Researcher: The target is a twin-arginine translocation signal domain-containing protein from Mycobacteriales.

Target sequence: MSARTRQHVLRTLAVAVAAATATVLSPTGEAAAAVRPGLYTSTTWSSGIILLQREGRVQNGELVLIGRYRIHPTRNGGYVDFFPSHRVIMNSDGRGGYEGPAFLGGLEVGRFTLTPR

Starting minibinder sequence: MEELIKEIKKKYDEVIEALKAGEDLKETEKMLEEASKFLEKAIKDNAEEIANNSSYIDQFIGFKQMDKLLKAYIARKFREEARRQ

The predicted pose of the binder on its target:
Amino acid sequence: MSARTRQHVLRTLAVAVAAATATVLSPTGEAAAAVRPGLYTSTTWSSGIILLQREGRVQNGELVLIGRYRIHPTRNGGYVDFFPSHRVIMNSDGRGGYEGPAFLGGLEVGRFTLTPR
Amino acid sequence: MEELIKEIKKKYDEVIEALKAGEDLKETEKMLEEASKFLEKAIKDNAEEIANNSSYIDQFIGFKQMDKLLKAYIARKFREEARRQ
């Protein structure tokens, strides 16, 4: 495998492989998150413009994207902490989805949404 | 690899702190570009090691997402400054 092909594959497939491996083996653990299990499109927004969009799943109190991230329940949904200092808030939108601010080190940098599929 | 991850995080933390302190946007954008170049080189030089460790995969995905968010944030702040005067 060439170095260029490996580099490109590593950015894409390594992420996909890691997510699949971690996701399959997660047992039911924490008390159920306030975020409903199911399939979602996860979208990160800045000033109304889509920056990142990924398929996602909520199961076993976790948000599963590329990796698996514990959902900390709140009164109206939950939040997730991504490395390194990226918190997203997921408040119920009343339509089966979730939305809220996204932070980096406490700096509000955008919005995050989960749209049911 | 842990020392490299700490160094990358430090560079991005400096960008975040500069933004929070209201430092000059052009200087902060330069800081971000340097951090972004350092990140890209780190990924290129260590691709196999990252790919073989799920924790490193998650951390480097986090760095890439943070880089994109900060670039968008700074672009927005430039637009806001232009609208003021």

Modeller: All structures and outcomes here are computed predictions rather than measurements, and real binding may differ.

Researcher: The first trial puts Y73I into helix 3 of the starting binder, our reference. The tyrosine lies against target L107 and V109. What happens?

Modeller: The substitution is predicted to be severely damaging. The binder can no longer be placed reliably, perhaps because a short, branched isoleucine cannot cover this hydrophobic patch as the ring does.

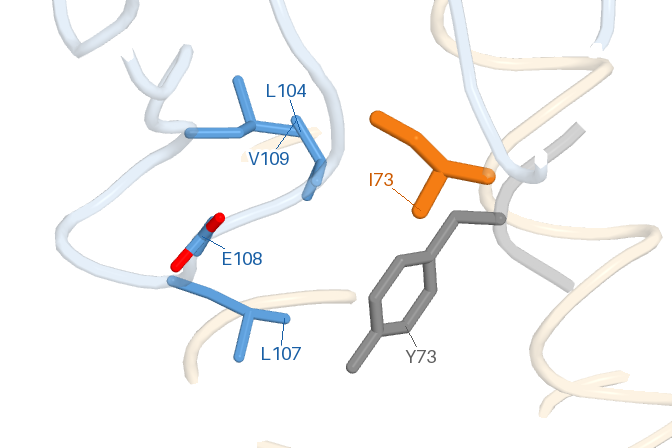
Y73I beside target L107 and V109, with the old side chain gray, the new one orange and target residues blue. Dashes in these pictures mark polar contacts in a single prediction; the description keeps to bonds found in a majority of the models.

Researcher: What about Q59R, where the glutamine rests on target F83?

Modeller: It ranks about the same, so the reference stays. Arginine also rests on F83, suggesting that the carbon stem of either side chain can serve.

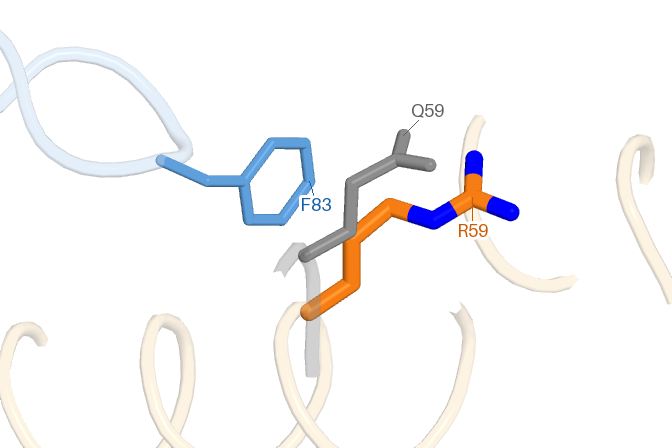
Q59R beside target F83.

Researcher: Binder I57, also in helix 3, has no consistent contact with the target. How does I57S fare?

Modeller: It ranks far worse. Serine finds no steady partner either, yet the binder shifts: its Q59 leaves target F83, its F63 leaves target P84, and its M66 moves from P84 to F83. Contacts at position 57 do not explain this.

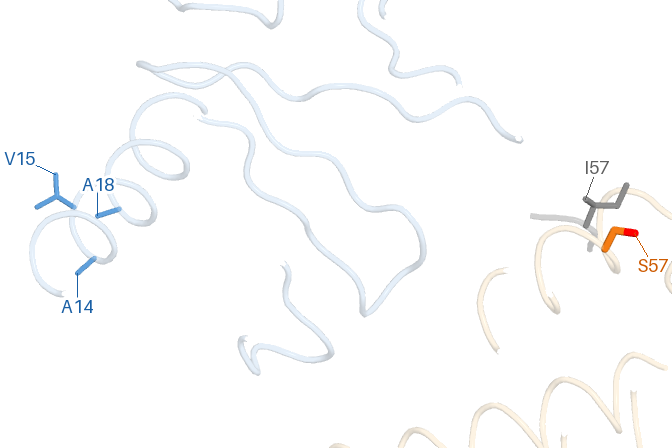
I57S with target A14, V15 and A18.

Researcher: Binder R76 hydrogen-bonds to target S47. What does R76A do?

Modeller: Predicted affinity falls sharply. Alanine only grazes S47, and the binder moves, separating its K9 from target P84 and its L69 from target T44 and V109. Arginine's long polar reach probably anchors this end of helix 3.

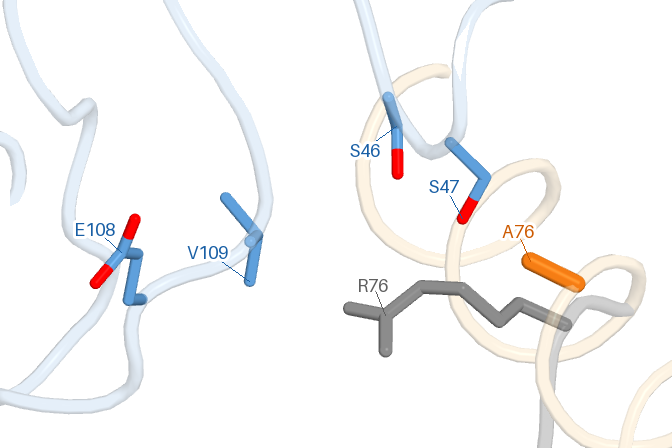
R76A with target S46, S47 and V109.

Researcher: Back at the isoleucine with no steady target partner, what about I57F?

Modeller: It is far inferior by the score. The ring reaches target I66, but the binder shifts and loses the same contacts as with serine. Since both a small polar and a large aromatic residue do this, isoleucine's shape may support the binding arrangement indirectly.

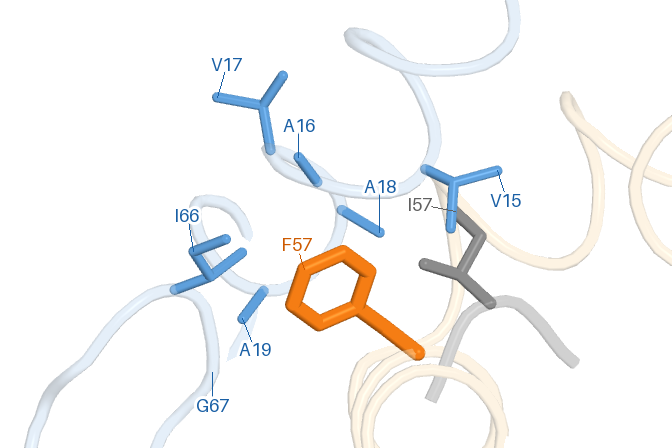
I57F with target V15, A18, I66 and G67.

Researcher: In binder helix 1, K9 leans on target P84. How does K9E compare?

Modeller: It is predicted to destabilize the complex greatly. Glutamate makes no lasting contact, and in the shifted pose binder Q59 and F63 lose their hold on the target's F83–P84 loop, although binder M66 gains F83. Either the shorter side chain or the reversed charge could be responsible.

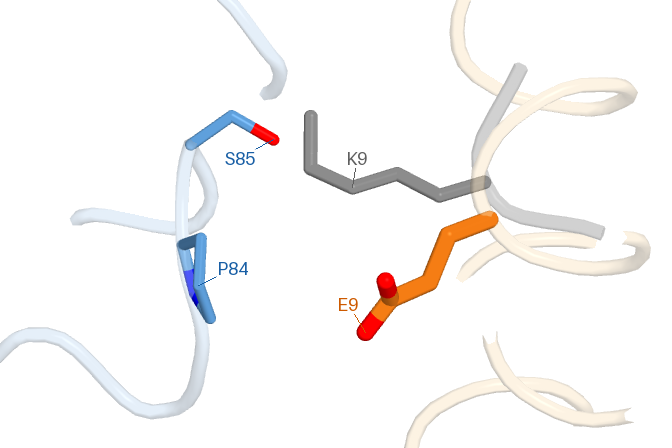
K9E near target P84 and S85.

Researcher: Further along that helix, I16 touches target L104. What comes of I16W?

Modeller: It ranks far below the reference, and no dependable bound arrangement emerges. The bulky indole may not fit the space that isoleucine occupies.

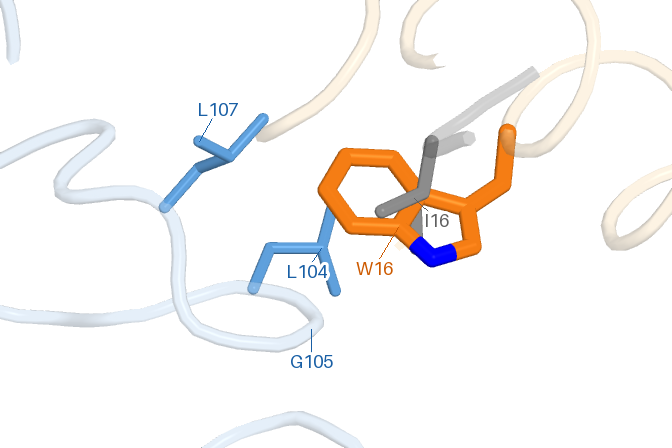
I16W with target L104, G105 and L107.

Researcher: In helix 3, A72F replaces an alanine that touches target L51. What is the result?

Modeller: It is predicted to be advantageous and becomes the reference. Phenylalanine keeps L51 and adds target S46 and I49, while binder Q65 picks up target T44. The larger side chain seems to reach strand surface that a methyl group leaves uncovered.

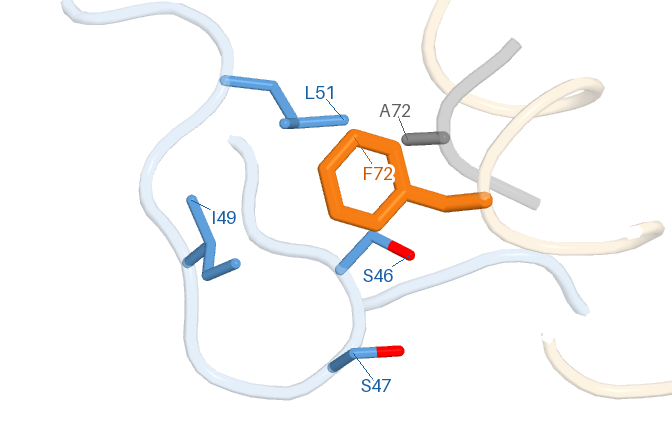
A72F with target S46, I49 and L51.

Researcher: With F72 in place, the next trial is F63M. That ring sits against target F83 and P84.

Modeller: Predicted affinity falls steeply. Methionine has no steady contact with the target, and binder Q59 loses F83 too. A flat, rigid ring probably suits the target's phenylalanine and proline rings better than a flexible chain does.

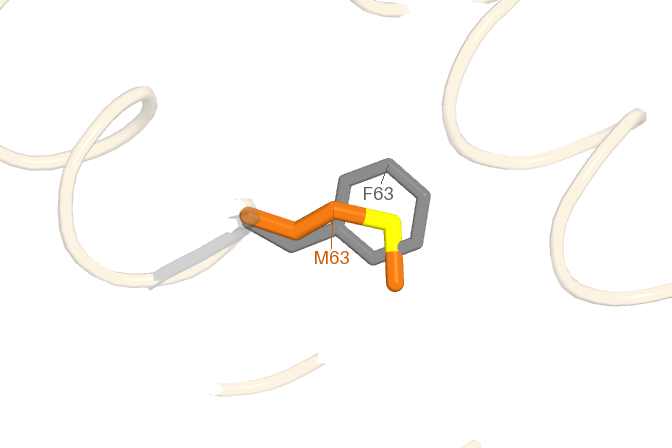
F63M, with the old binder laid onto the new pose and no target residue near enough to draw.

Researcher: Binder I16 now touches target L104 and L107. What happens with I16L?

Modeller: It ranks much worse. Leucine keeps only L104, and the binder shifts. Despite some new contacts elsewhere, binder K9 leaves target P84, and hydrogen bonds from binder K20 to target G105 and binder D58 to target Y69 disappear. Together with the tryptophan result, this suggests that the position needs isoleucine's particular shape as well as its hydrophobicity.

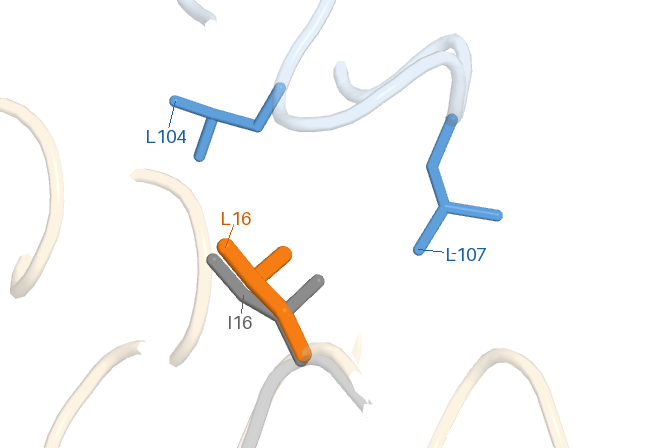
I16L with target L104 and L107, the old binder laid onto the new pose.

Researcher: Binder K20 hydrogen-bonds to the backbone of target G105 and lies along target L107. What about K20I?

Modeller: It is predicted to be highly damaging, leaving the binder's placement uncertain. Lysine offers both a carbon stem for packing and an amine for hydrogen bonding; isoleucine's lack of that reach and polar tip is a likely cause.

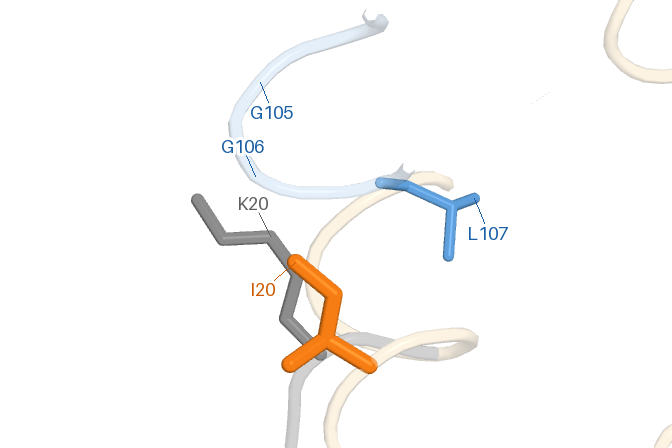
K20I with target G105, G106 and L107.

Researcher: In helix 3, M66A shortens a side chain that contacts target P84 and L104. How does it rank?

Modeller: It is superior by the score, so A66 joins F72 in the reference. Alanine still touches both residues, and binder R76 regains its hydrogen bond to target S47. A methyl group appears sufficient here, and less bulk may let the helix settle more comfortably.

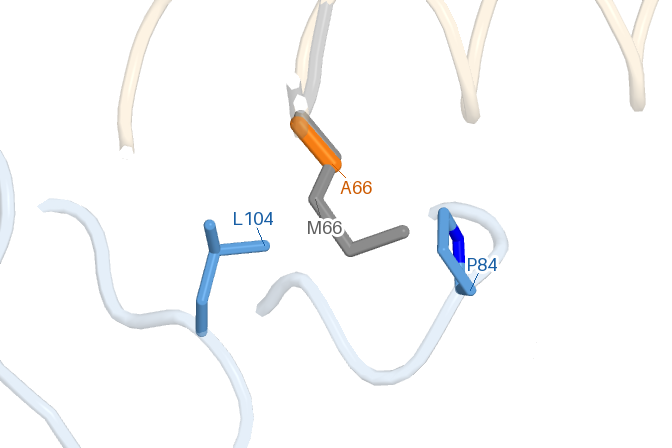
M66A with target P84 and L104, the old binder overlaid on the new pose.

Researcher: Binder L69 nestles among target T44, L51, L104 and V109. What does L69F do?

Modeller: It is predicted to be tolerated, with no clear gain, so leucine stays. The ring trades L104 for target S46 and H86. Meanwhile binder I16 gains target L107 and binder Y73 loses target V109, so gains and losses may cancel.

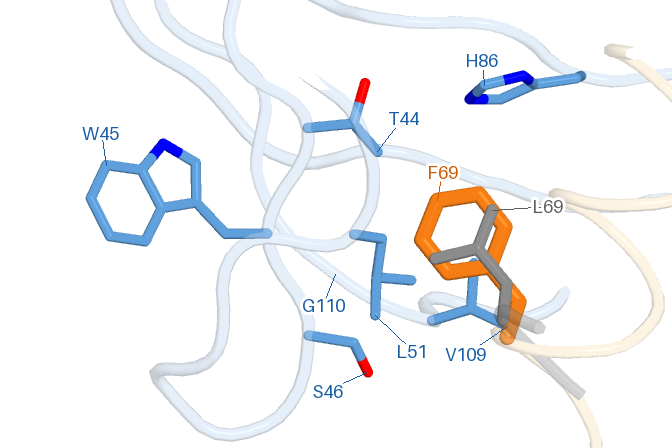
L69F among target T44, S46, L51, H86 and V109.

Researcher: Binder G62 only brushes target F83 and P84. How does G62V fare?

Modeller: It is markedly inferior by the score. Valine contacts target F82 and F83, and binder D58 and I61 find new partners, but binder F63 comes off F83. The added bulk may disturb the neighbouring ring's fit, a cost that the new contacts apparently cannot repay.

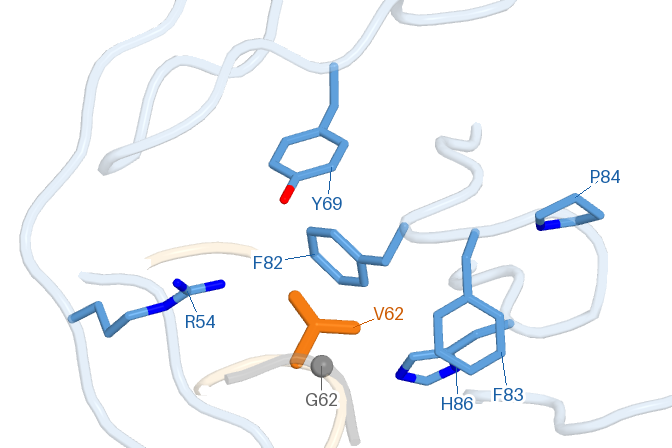
G62V with target F82, F83 and P84.

Researcher: Next is F72N, replacing the ring that spans target S46, I49 and L51.

Modeller: Predicted affinity is essentially unchanged, and F72 is retained. Asparagine touches and hydrogen-bonds to S46, while binder R76 loses its bond to target S47. A polar contact seems able to stand in for the ring's broader packing.

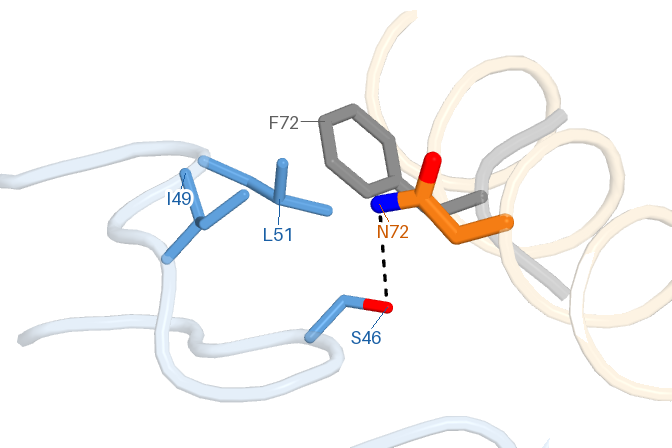
F72N with target S46, I49 and L51.

Researcher: And D58V, where the aspartate hydrogen-bonds to target Y69?

Modeller: It ranks about level with the reference, which keeps D58. Valine and binder I61 both gain contact with target I66, while binder I5 loses target F83. New hydrophobic packing plausibly offsets the missing hydrogen bond.

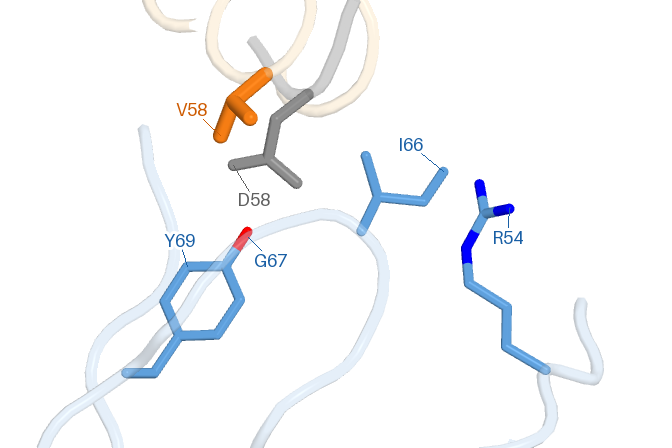
D58V with target R54, I66 and Y69.

Researcher: In helix 1, binder L19 rests against target L107. What follows from L19W?

Modeller: It is predicted to destabilize the complex severely. There is no trustworthy pose to inspect, but tryptophan may be too large for the place where this helix meets L107.

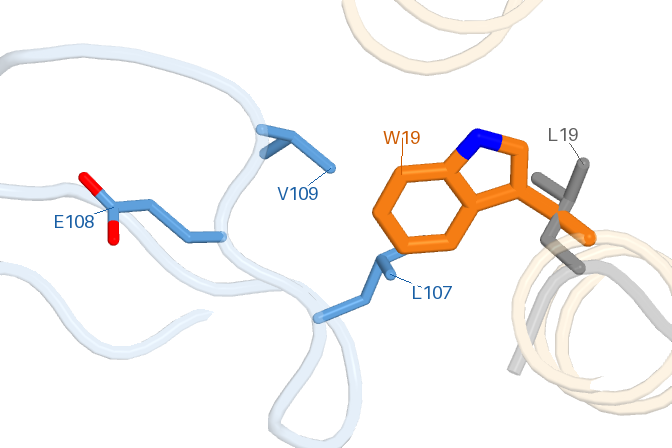
L19W with target L107, E108 and V109, the variant laid onto the earlier design's pose.

Researcher: In helix 3, binder Q65 touches target L52. What about Q65L?

Modeller: Predicted affinity rises, and L65 is carried into the reference. Leucine keeps L52 and adds target T44 and L51, while binder R76 gains a hydrogen bond to the backbone of target V109. A nonpolar side chain probably matches this leucine-rich surface better than an amide.

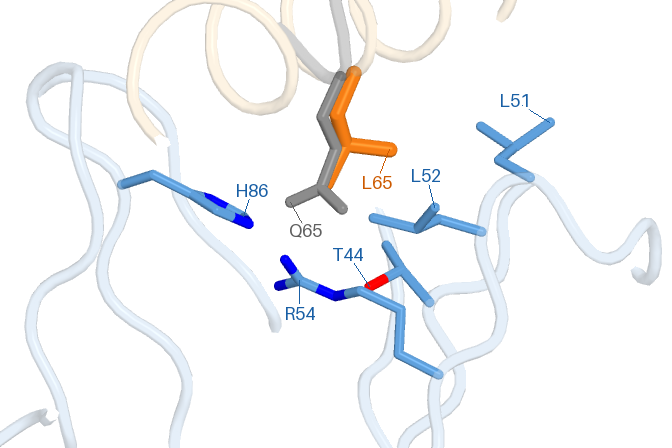
Q65L with target T44, L51 and L52.

Researcher: How does L69K compare? That leucine still contacts target T44, L51, L104 and V109.

Modeller: It ranks worse and is not kept. Lysine holds only L51 and V109. Despite gains elsewhere, binder A66, F72 and Y73 lose target P84, L51 and V109, respectively. As phenylalanine is tolerated here, the likely problem is a charge in a largely hydrophobic site.

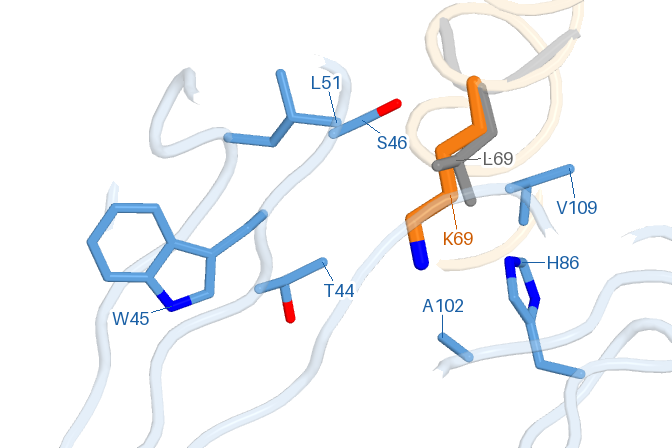
L69K with target T44, L51 and V109, the old binder laid onto the new pose.

Researcher: Which design is best overall?

Modeller: The one combining A72F, M66A and Q65L. It ranks far better than the start, and its interface is predicted with confidence.

Final sequence: MEELIKEIKKKYDEVIEALKAGEDLKETEKMLEEASKFLEKAIKDNAEEIANNSSYIDQFIGFKLADKLLKFYIARKFREEARRQ

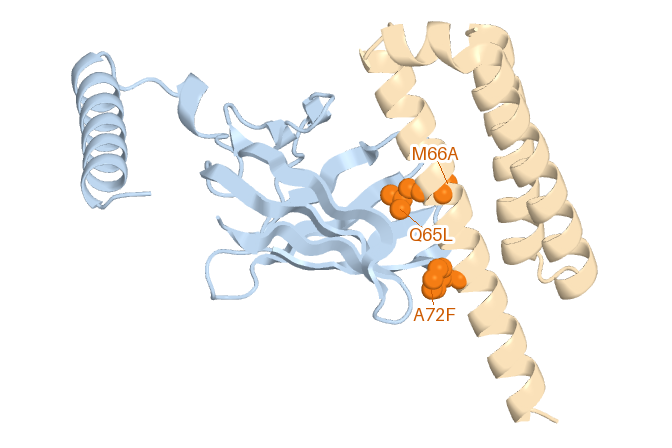
The whole final complex, with the target pale blue, the binder pale orange and side chains that differ from the start as orange spheres.

Researcher: What does this target want from a binder?

Modeller: The predictions favor a hydrophobic face on helix 3 against the target's strands: leucine at 65 for target T44, L51 and L52, leucine or phenylalanine at 69, and tyrosine at 73 over target L107 and V109. Binder position 72 does well with a side chain that reaches target S46, whether phenylalanine or asparagine. Against the target's F83–P84 loop, they favor a ring at binder 63 with small residues nearby, G62 and A66.

On helix 1, they favor I16 and L19 against target L104 and L107, and K9 beside target P84. Binder K20 and R76 supply long side chains with hydrogen-bonding tips. There is more freedom at binder 58, which accepts valine, and 59, which accepts arginine.

The predictions argue against tryptophan at binder 16 or 19, valine at 62, lysine at 69, glutamate at 9, and removing the polar tips at 20 or 76. They also favor keeping isoleucine at 16, where even leucine is costly, and at 57, although it has no steady contact with the target.